Reworking a minibinder for a DUF3617 protein

The target is a DUF3617 family protein from Alphaproteobacteria. The site is a stretch of beta strands and adjoining loops, with a mix of hydrophobic, polar and charged side chains.

Target sequence: MRAIACMFPLLFATACGGGEAEVNEAAPVATTIVAGQWELASEVTDFRSVDQGQPTIDTPVGTRSTGAACVGADTRPPTAFFAGEGYACEYGAYYVRNGRINVTLACTREGLSGSIPISAEGRITADGVEFTRTIRTVLVGDGDVEISANVTGRRTGDCAPEANDSEDNAAAPAG

Starting minibinder, 75 residues: QSESGLSEEERQLRAARYEFEFQYEQLLKSDLDDEEKQKQFRTIFELFSKKLTSPEAYRRFFDLFQQYLRRLEAD

This is the structural model for those sequences.
């Protein structure tokens, strides 16, 4: 009769101990976005006008683009990593850990007045990253759109050192 | 169309409202835990409150933020 109660507590204790050992023993797949040079590719999977205006932004389904970003050690990626090219962005919510990506950005675009919120949701994979980029514009005097794209990214090596050429420093005025 | 008739203050507040609606939808769809969702939503409030230029717009935005935060806590 009391064997049932003893089995119940032992099962809880065993489950707590056993589950964590396997995770610790596996070689850690990158749980954050590793520093280095990255190449990204996107494809628009959904594009819709969300008001009666004619939008200047026009990226129909199937539109593909590529990008590149240098990710520094112990810093967030450049915002173009998530937002793509053509936006000036500031990070909002930022969760990139445990193999998960949940990021939001507050963006603007040259030539457009208003707000361009962008989100990225996805995962860090053995081969790099996969995420969905969602854009929903809030523009003044232009048509609003909602755009979704699938994005994949891959680390290709170390960042190029050309941004810090010693010759440029020597040519710096007086300094 | 209605944006062409709005003051700058009202345009700013409208944009902030749409941002919270967008963020609320993304957070509900995510598999983040409730504590992380609330933390991220508060971070978004701080970001967009800095863009408001009047105390009245800030107060209205804060009221809106509290309304959405309460709904997020209930989910």
């Amino acid at each position: 009769m009391r064997a049932i109660a003893c089995m119940f507590p032992l099962l809880f204790a065993t489950a707590c101990g056993g589950g964590e050992a396997e995770v610790n023993e596996a070689a850690p797949v990158a749980t954050t976005i590793v520093a280095g040079q990255w190449e990204l590719a996107s494809e628009v999977t959904d594009f819709r006008s969300v008001d009666q205006g004619q939008p200047t932004i026009d990226t129909p389904v199937g539109t593909r683009s590529t990008g590149a970003a240098c990710v520094g050690a112990d810093t967030r990626p450049p915002t173009a990593f998530f937002a793509g090219e053509g936006y000036a962005c500031e990070y909002g919510a930022y969760y990139v850990r445990n193999g998960r990506i949940n990021v939001t950005l507050a963006c603007t675009r040259e030539g457009l007045s208003g707000s361009i919120p962008i989100s990225a949701e996805g995962r860090i994979t053995a081969d790099g990253v996969e995420f969905t980029r969602t854009i929903r514009t809030v523009l003044v005097g232009d048509g609003d759109v909602e755009i979704s794209a699938n994005v994949t990214g891959r680390r290709t090596g170390d960042c190029a050192p050309e941004a810090n050429d010693s010759e440029d420093n020597a040519a710096a005025p007086a300094g | 169309q209605s944006e062409s008739g709005l003051s700058e203050e009202e345009r700013q507040l409208r944009a902030a409202r749409y941002e919270f609606e967008f963020q609320y939808e993304q957070l509900l769809k995510s598999d983040l835990d409730d504590e992380e969702k609330q933390k991220q939503f508060r971070t978004i409030f701080e970001l967009f409150s800095k863009k408001l230029t009047s105390p009245e717009a800030y107060r209205r935005f804060f009221d809106l933020f509290q309304q959405y935060l309460r709904r997020l806590e209930a989910d």

The binder meets the site with two helices and their connecting loop. Each candidate applies one or more swaps to the current lead, the best design so far, which at first is the starting binder. All structures and outcomes here come from computation rather than measurement.

What do E19H, F22L, Q23R and L47Y do to predicted affinity? Prediction: they reduce it sharply. In the current lead, binder F22 lies across target P117, I118, S119, T134 and R136, while binder E19 meets target P117, Q23 meets target T104, and L47 meets target E90 and A106. Losing the broad aromatic ring could be costly, but the candidate cannot be placed reliably, so no swap can be singled out.

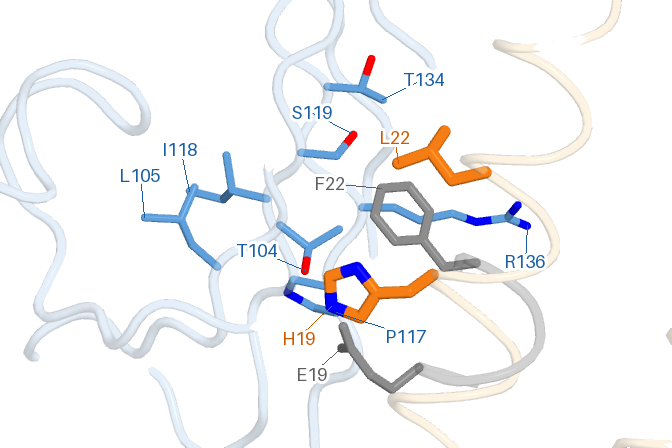
F22L and E19H, with old side chains in gray, new ones in orange, and target residues including P117, T134 and R136 in blue. Dashes in these pictures mark polar contacts in a single prediction; the text counts only contacts that most of the models share.

Is the candidate with F22I, Q26N, L32F and K51N expected to outperform the current lead? Prediction: no, it falls far behind. Besides replacing that ring, it shortens binder Q26, which hydrogen-bonds to target S119, and enlarges loop residue L32, which rests against target Y95 and N102. Binder K51 has no steady partner in this lead. No dependable model shows where the new side chains go.

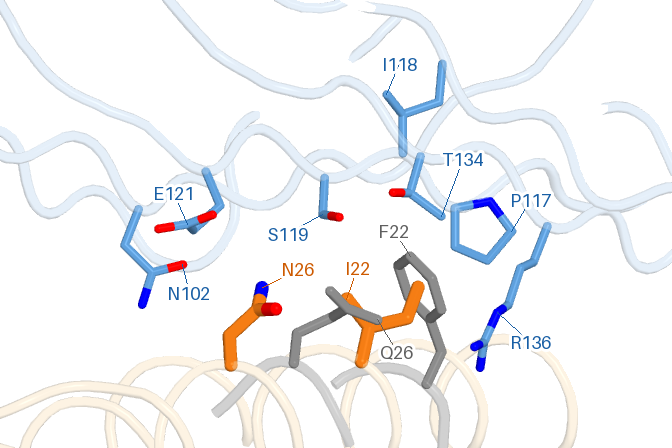
F22I and Q26N near target P117, S119, T134 and R136.

Imagine a binder that differs only by E3F, R11K, E19S and D31L. How would its computed affinity compare? Prediction: lower than the current lead's. Binder E3 has no steady contact, R11 grazes target V140, and E19 leans on target P117. Leucine cannot keep the salt bridge from binder D31 to target R100, but with four changes and an uncertain pose, the cause stays open.

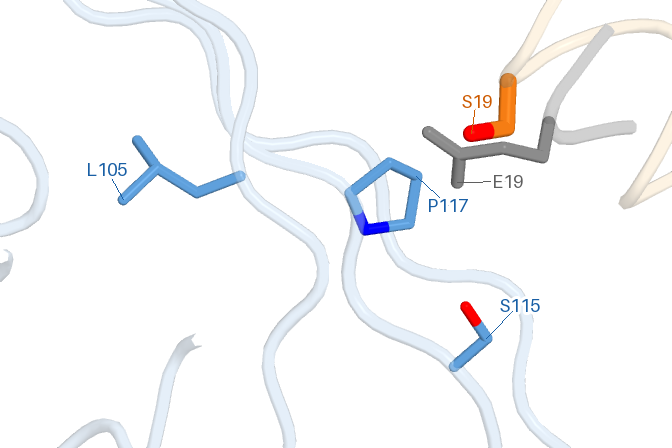
E19S with target L105, S115 and P117.

Do Q26S and Q40I compromise modelled recognition of the target? Prediction: yes, recognition suffers. Serine may be too short for the hydrogen bond that binder Q26 makes to target S119. On the second helix, Q40 sits against target A93, and branched isoleucine may fit there less comfortably. Both ideas are guesses, since the candidate has no trustworthy placement.

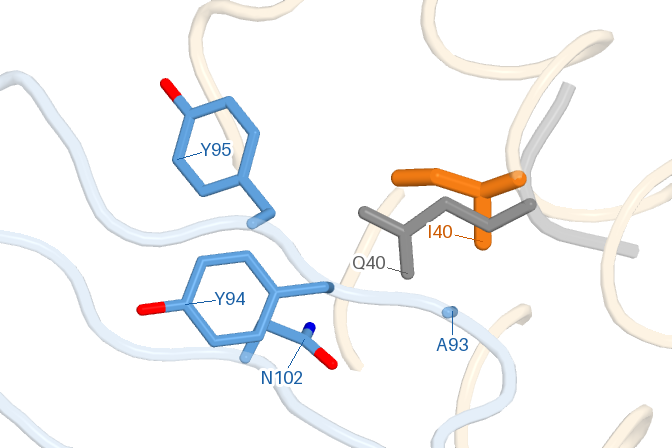
Q40I beside target A93, Y94, Y95 and N102.

Is A15L a swap I'd regret ordering? Prediction: not really; computed binding is about the same. On the first helix, alanine just brushes target V138, and leucine just brushes target S115 instead. The extra hydrophobic bulk seems to find little to hold, and the starting binder remains the current lead.

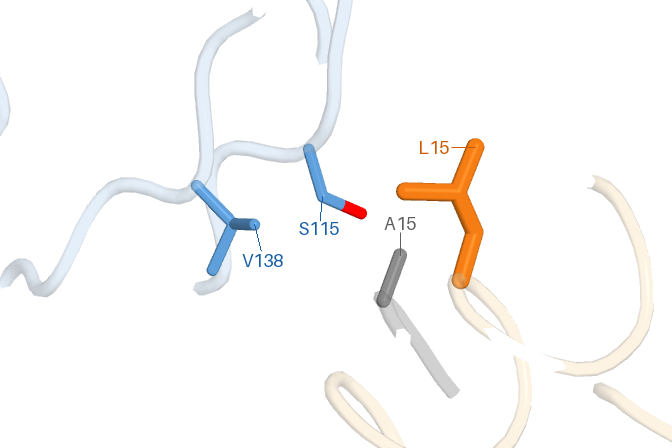
A15L with target S115 and V138.

What do E19S and K39E do to predicted affinity? Prediction: they raise it greatly, and both carry forward into a new lead. Binder S19 keeps the contact with target P117 and adds a hydrogen bond to target S115. One helical turn away, Q23 now reaches target P117 and bonds to the backbone of target L105. Binder E36 gains a hydrogen bond to target Y95, although F22 loses touch with target I118 and S119.

A small hydroxyl side chain plausibly lets the first helix settle against the strands. Binder position 39 has no steady contact before or after, but E19S also appeared in a losing candidate, so we can only credit the pair.

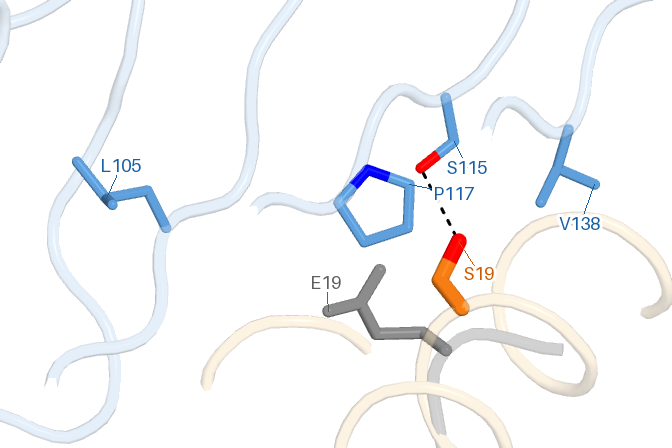
E19S among target L105, S115, P117 and V138.

Does a candidate with Q23I, S30Q, D31L and K51L outperform the current lead in modelled binding? Prediction: no, it underperforms badly. The binder adopts a different pose. I23 touches target A93 and N102 through T104, but cannot make glutamine's hydrogen bonds to the backbone of target L105 and I118. The salt bridges from binder D31 to target R100 and from K51 to target E90 also vanish. New hydrogen bonds from Q30 to target N102 and E121 apparently fail to compensate.

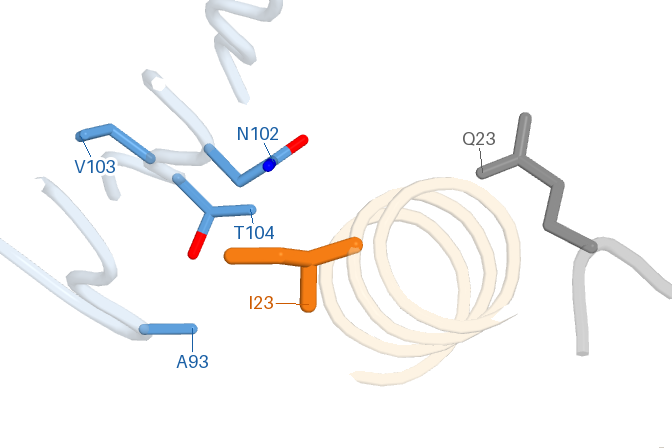
Q23I near target A93, N102, V103 and T104, with the old binder overlaid on the new pose.

Suppose the only differences are S19N, Q23N, T43A and L47F. How would expected affinity compare? Prediction: much lower. Binder N19 still bonds to target S115 but leaves target P117. N23 keeps only target T104, probably because an amide one carbon shorter cannot reach the backbone. On the second helix, A43 loses target G92 while F47 adds target Y91. Binder K50 also loses its salt bridge to target E90, so the damage may have several sources.

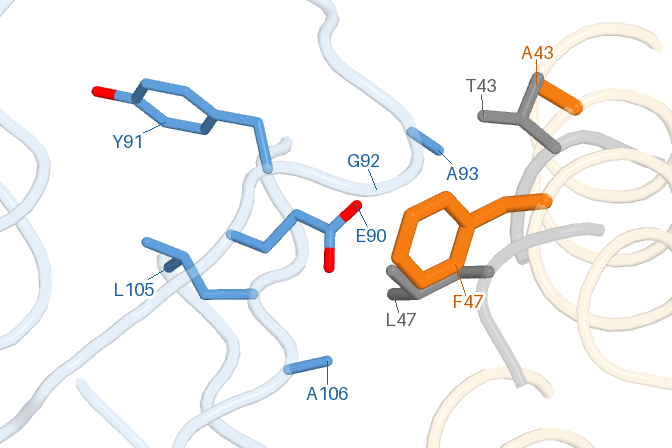
L47F and T43A over target E90, Y91, G92, A93 and A106.

Does E3F alone compromise predicted recognition? Prediction: no, recognition is essentially unaffected. Binder E3, in the loop at the start of the chain, has no steady contact, whereas F3 forms a backbone-to-backbone hydrogen bond with target V140. That bond makes no use of the ring, which may be why little changes. The swap is not kept.

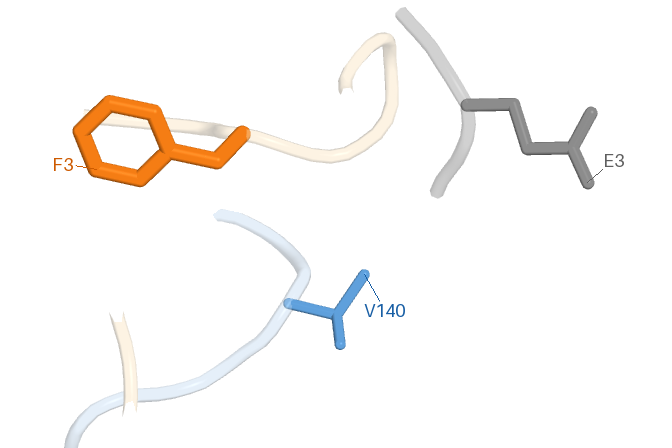
E3F and target V140, with the old binder overlaid on the new pose.

Would I regret ordering S19Y? Prediction: probably; computed binding gets far worse. Tyrosine touches target A106 and P117 and bonds to the backbone of target L105, giving up serine's bond to target S115. The pose shifts, and binder Q23 loses its own bond to target L105 along with its contacts to target T104 and P117. The large ring appears to displace a useful neighbor.

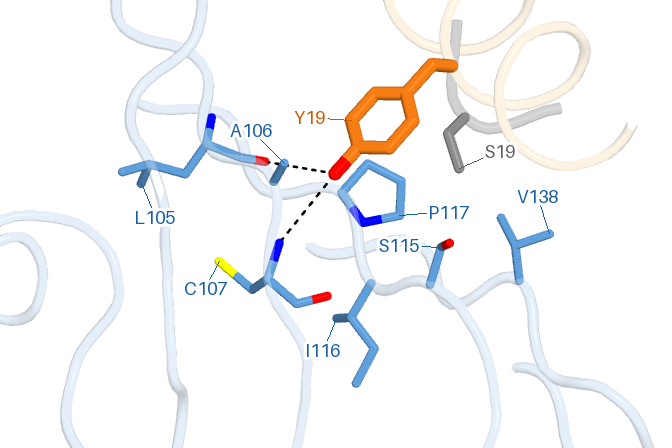
S19Y with target residues including L105, A106, S115 and P117.

What does Q40P do to modelled affinity? Prediction: it raises it, and P40 joins the current lead. Glutamine rests on target A93 and hydrogen-bonds to the backbone of target Y94, while proline only skims target A93. These contacts do not explain the gain. Proline usually disrupts helices, and here it might bend the second helix helpfully, but that is speculation.

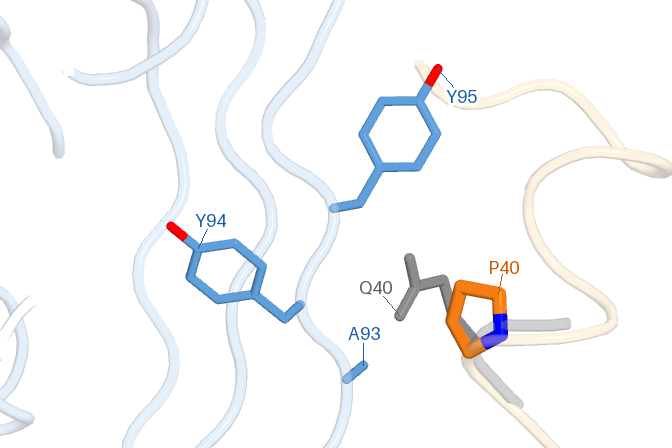
Q40P next to target A93, Y94 and Y95.

Is the combination of E3Q, A15S, K50M and K51E expected to beat the current lead? Prediction: no, it underperforms. Binder K50 and K51 both form salt bridges with target E90, and neither methionine nor glutamate can replace them. That is a plausible cause, though position 3 also trades contacts with target V140 and G141 for a bond to the backbone of target L139. Position 15 keeps only its glancing contacts.

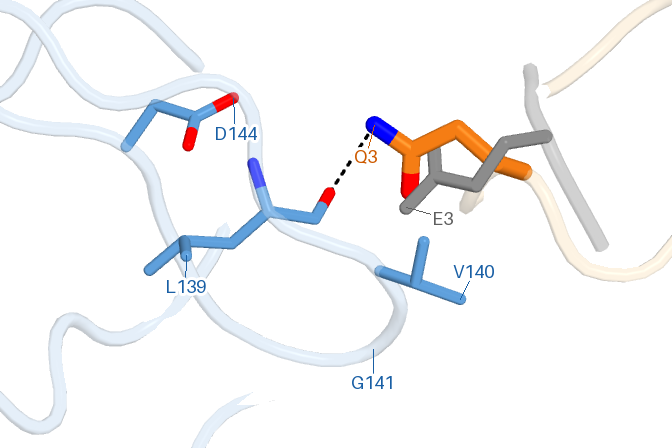
E3Q near target L139, V140, G141 and D144.

Picture the current lead with Y18R, S30N, D31S and E36L. How would its predicted affinity compare? Prediction: far lower. In the lead, binder Y18 covers target V138, S30 lightly touches target N102 and E121, and D31 and E36 both pair with target R100. E36 also bonds to target Y95. Removing both acids and putting a charge beside valine could each hurt, but the new pose is too uncertain to tell.

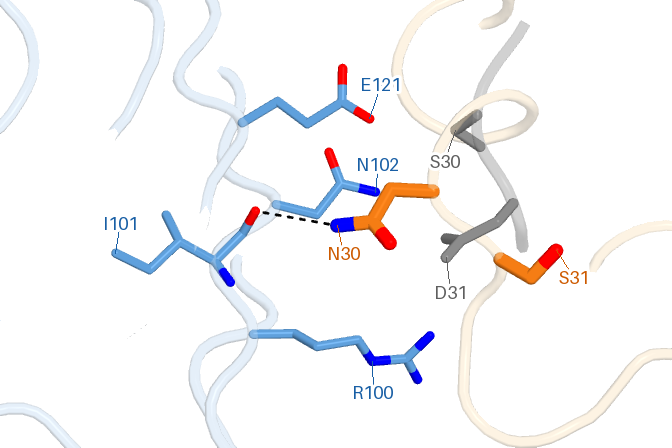
S30N and D31S with target R100, I101, N102 and E121.

Do R11M, F22R, L32K and L47R compromise computed recognition? Prediction: yes, severely. The binder sits differently, and none of the four new residues holds a steady contact. Previously, R11 met target V140, F22 met the patch around target P117, L32 met target Y95 and N102, and L47 met target E90 through G92 and A106. Putting charges at three hydrophobic contacts likely makes this face costly to bury.

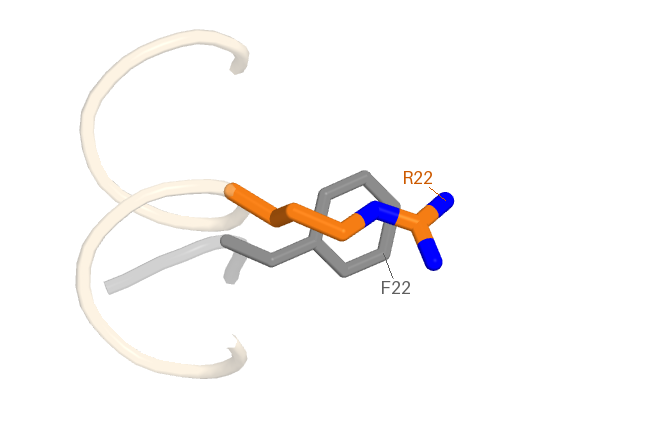
F22R, with the old binder overlaid on the new pose and no target residues drawn.

Would I regret ordering L32D, E36D, K50L and K51M together? Prediction: probably; expected binding drops steeply. Aspartate replaces the leucine lying against target Y95, the acid reaching target Y95 and R100 gets shorter, and both lysines paired with target E90 disappear. Any of these could matter, and no reliable pose emerges to separate them.

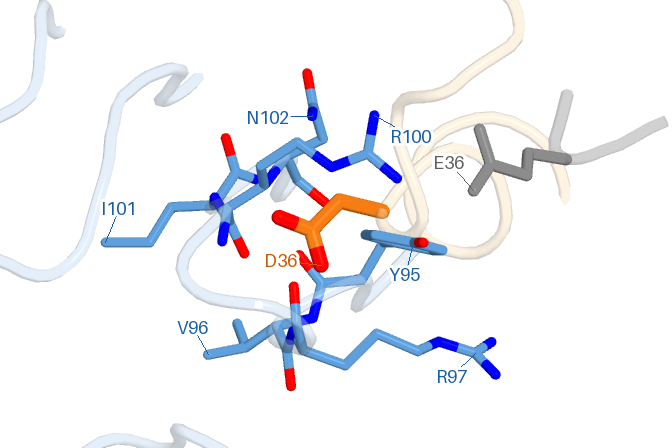
E36D near target Y95, R97, R100 and N102, with the candidate overlaid on the earlier design's pose.

What do E3D, R14I, Q23N and K51R do to predicted affinity? Prediction: they reduce it greatly. Binder D3 loses target V140 and G141, and R51 keeps its charge but loses the salt bridge to target E90. N23 again retains only target T104, without glutamine's backbone bonds. Position 14 grazes target V138 either way. Three of these swaps look conservative, which suggests that reach and shape matter alongside chemical class.

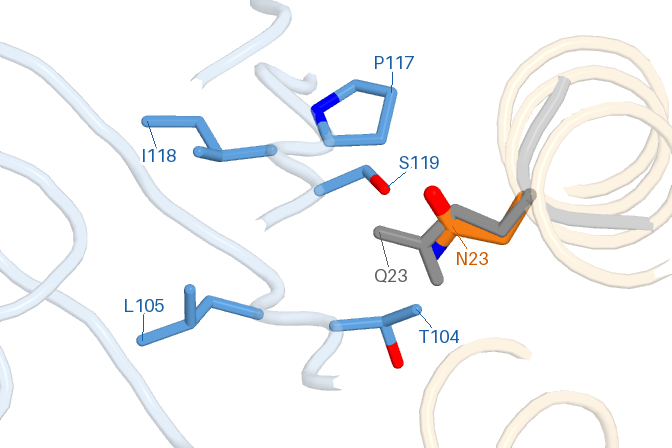
Q23N with target T104, L105, P117, I118 and S119.

Does a candidate with E3F, A15M, D31K and F48W outperform the current lead in computed binding? Prediction: yes, it does better, and all four swaps are kept. Binder F3 lies against target V138 and V140, with a backbone bond to the latter replacing the bond to target G141. M15 reaches target G114, V138 and V140, where alanine made only faint contact. W48 keeps target A106 and extends to target S115 and P117. K31 gives up the salt bridge to target R100, but removes a like-charge encounter with target E121 and bonds to it through the binder backbone. Broader hydrophobic coverage is a reasonable explanation, though no single swap can take the credit.

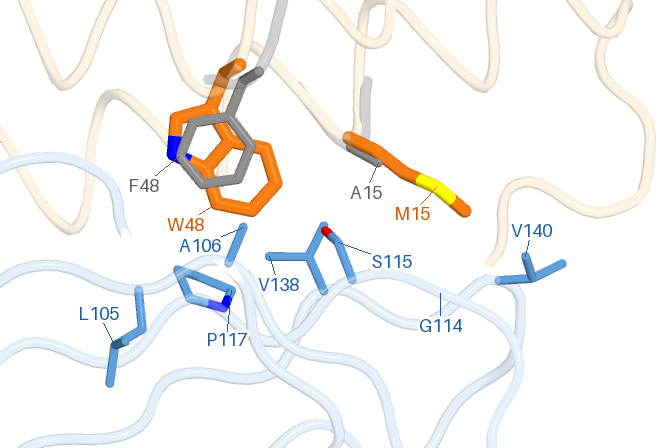
F48W and A15M with target residues including A106, G114, P117, V138 and V140.

That candidate is the best overall. It carries E3F, A15M, E19S, D31K, K39E, Q40P and F48W, has a confidently modelled interface, and is predicted to bind far better than the start.

Final sequence: QSFSGLSEEERQLRMARYSFEFQYEQLLKSKLDDEEKQEPFRTIFELWSKKLTSPEAYRRFFDLFQQYLRRLEAD

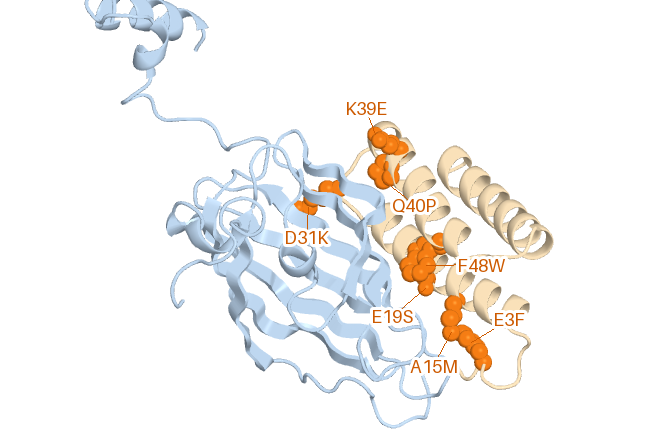
The whole final complex, with the target in pale blue, the binder in pale orange and side chains that differ from the start as orange spheres.

So what does this target want? On the binder's first helix, the predictions favor a small serine at 19 for target S115, phenylalanine at 22 across target P117 and T134 through R136, and glutamine at 23, long enough to bond to the backbone of target L105 and I118. Nearby, binder F3, M15 and Y18 give hydrophobic cover to the target loop containing V138 and V140.

Along the connecting loop and second helix, the favored design has leucine at 32 against target Y95, glutamate at 36 for target Y95 and R100, leucine and tryptophan at 47 and 48 around target A106, and lysines at 50 and 51 for target E90. Proline at 40 helps in the models for reasons that remain unclear.

The predictions argue against tyrosine at binder position 19, shortening or removing the amide at 23, placing charges at 22, 32 or 47, and stripping away the lysine pair. Only the first of those warnings rests on a single swap; the others are inferred from candidates that change several positions at once.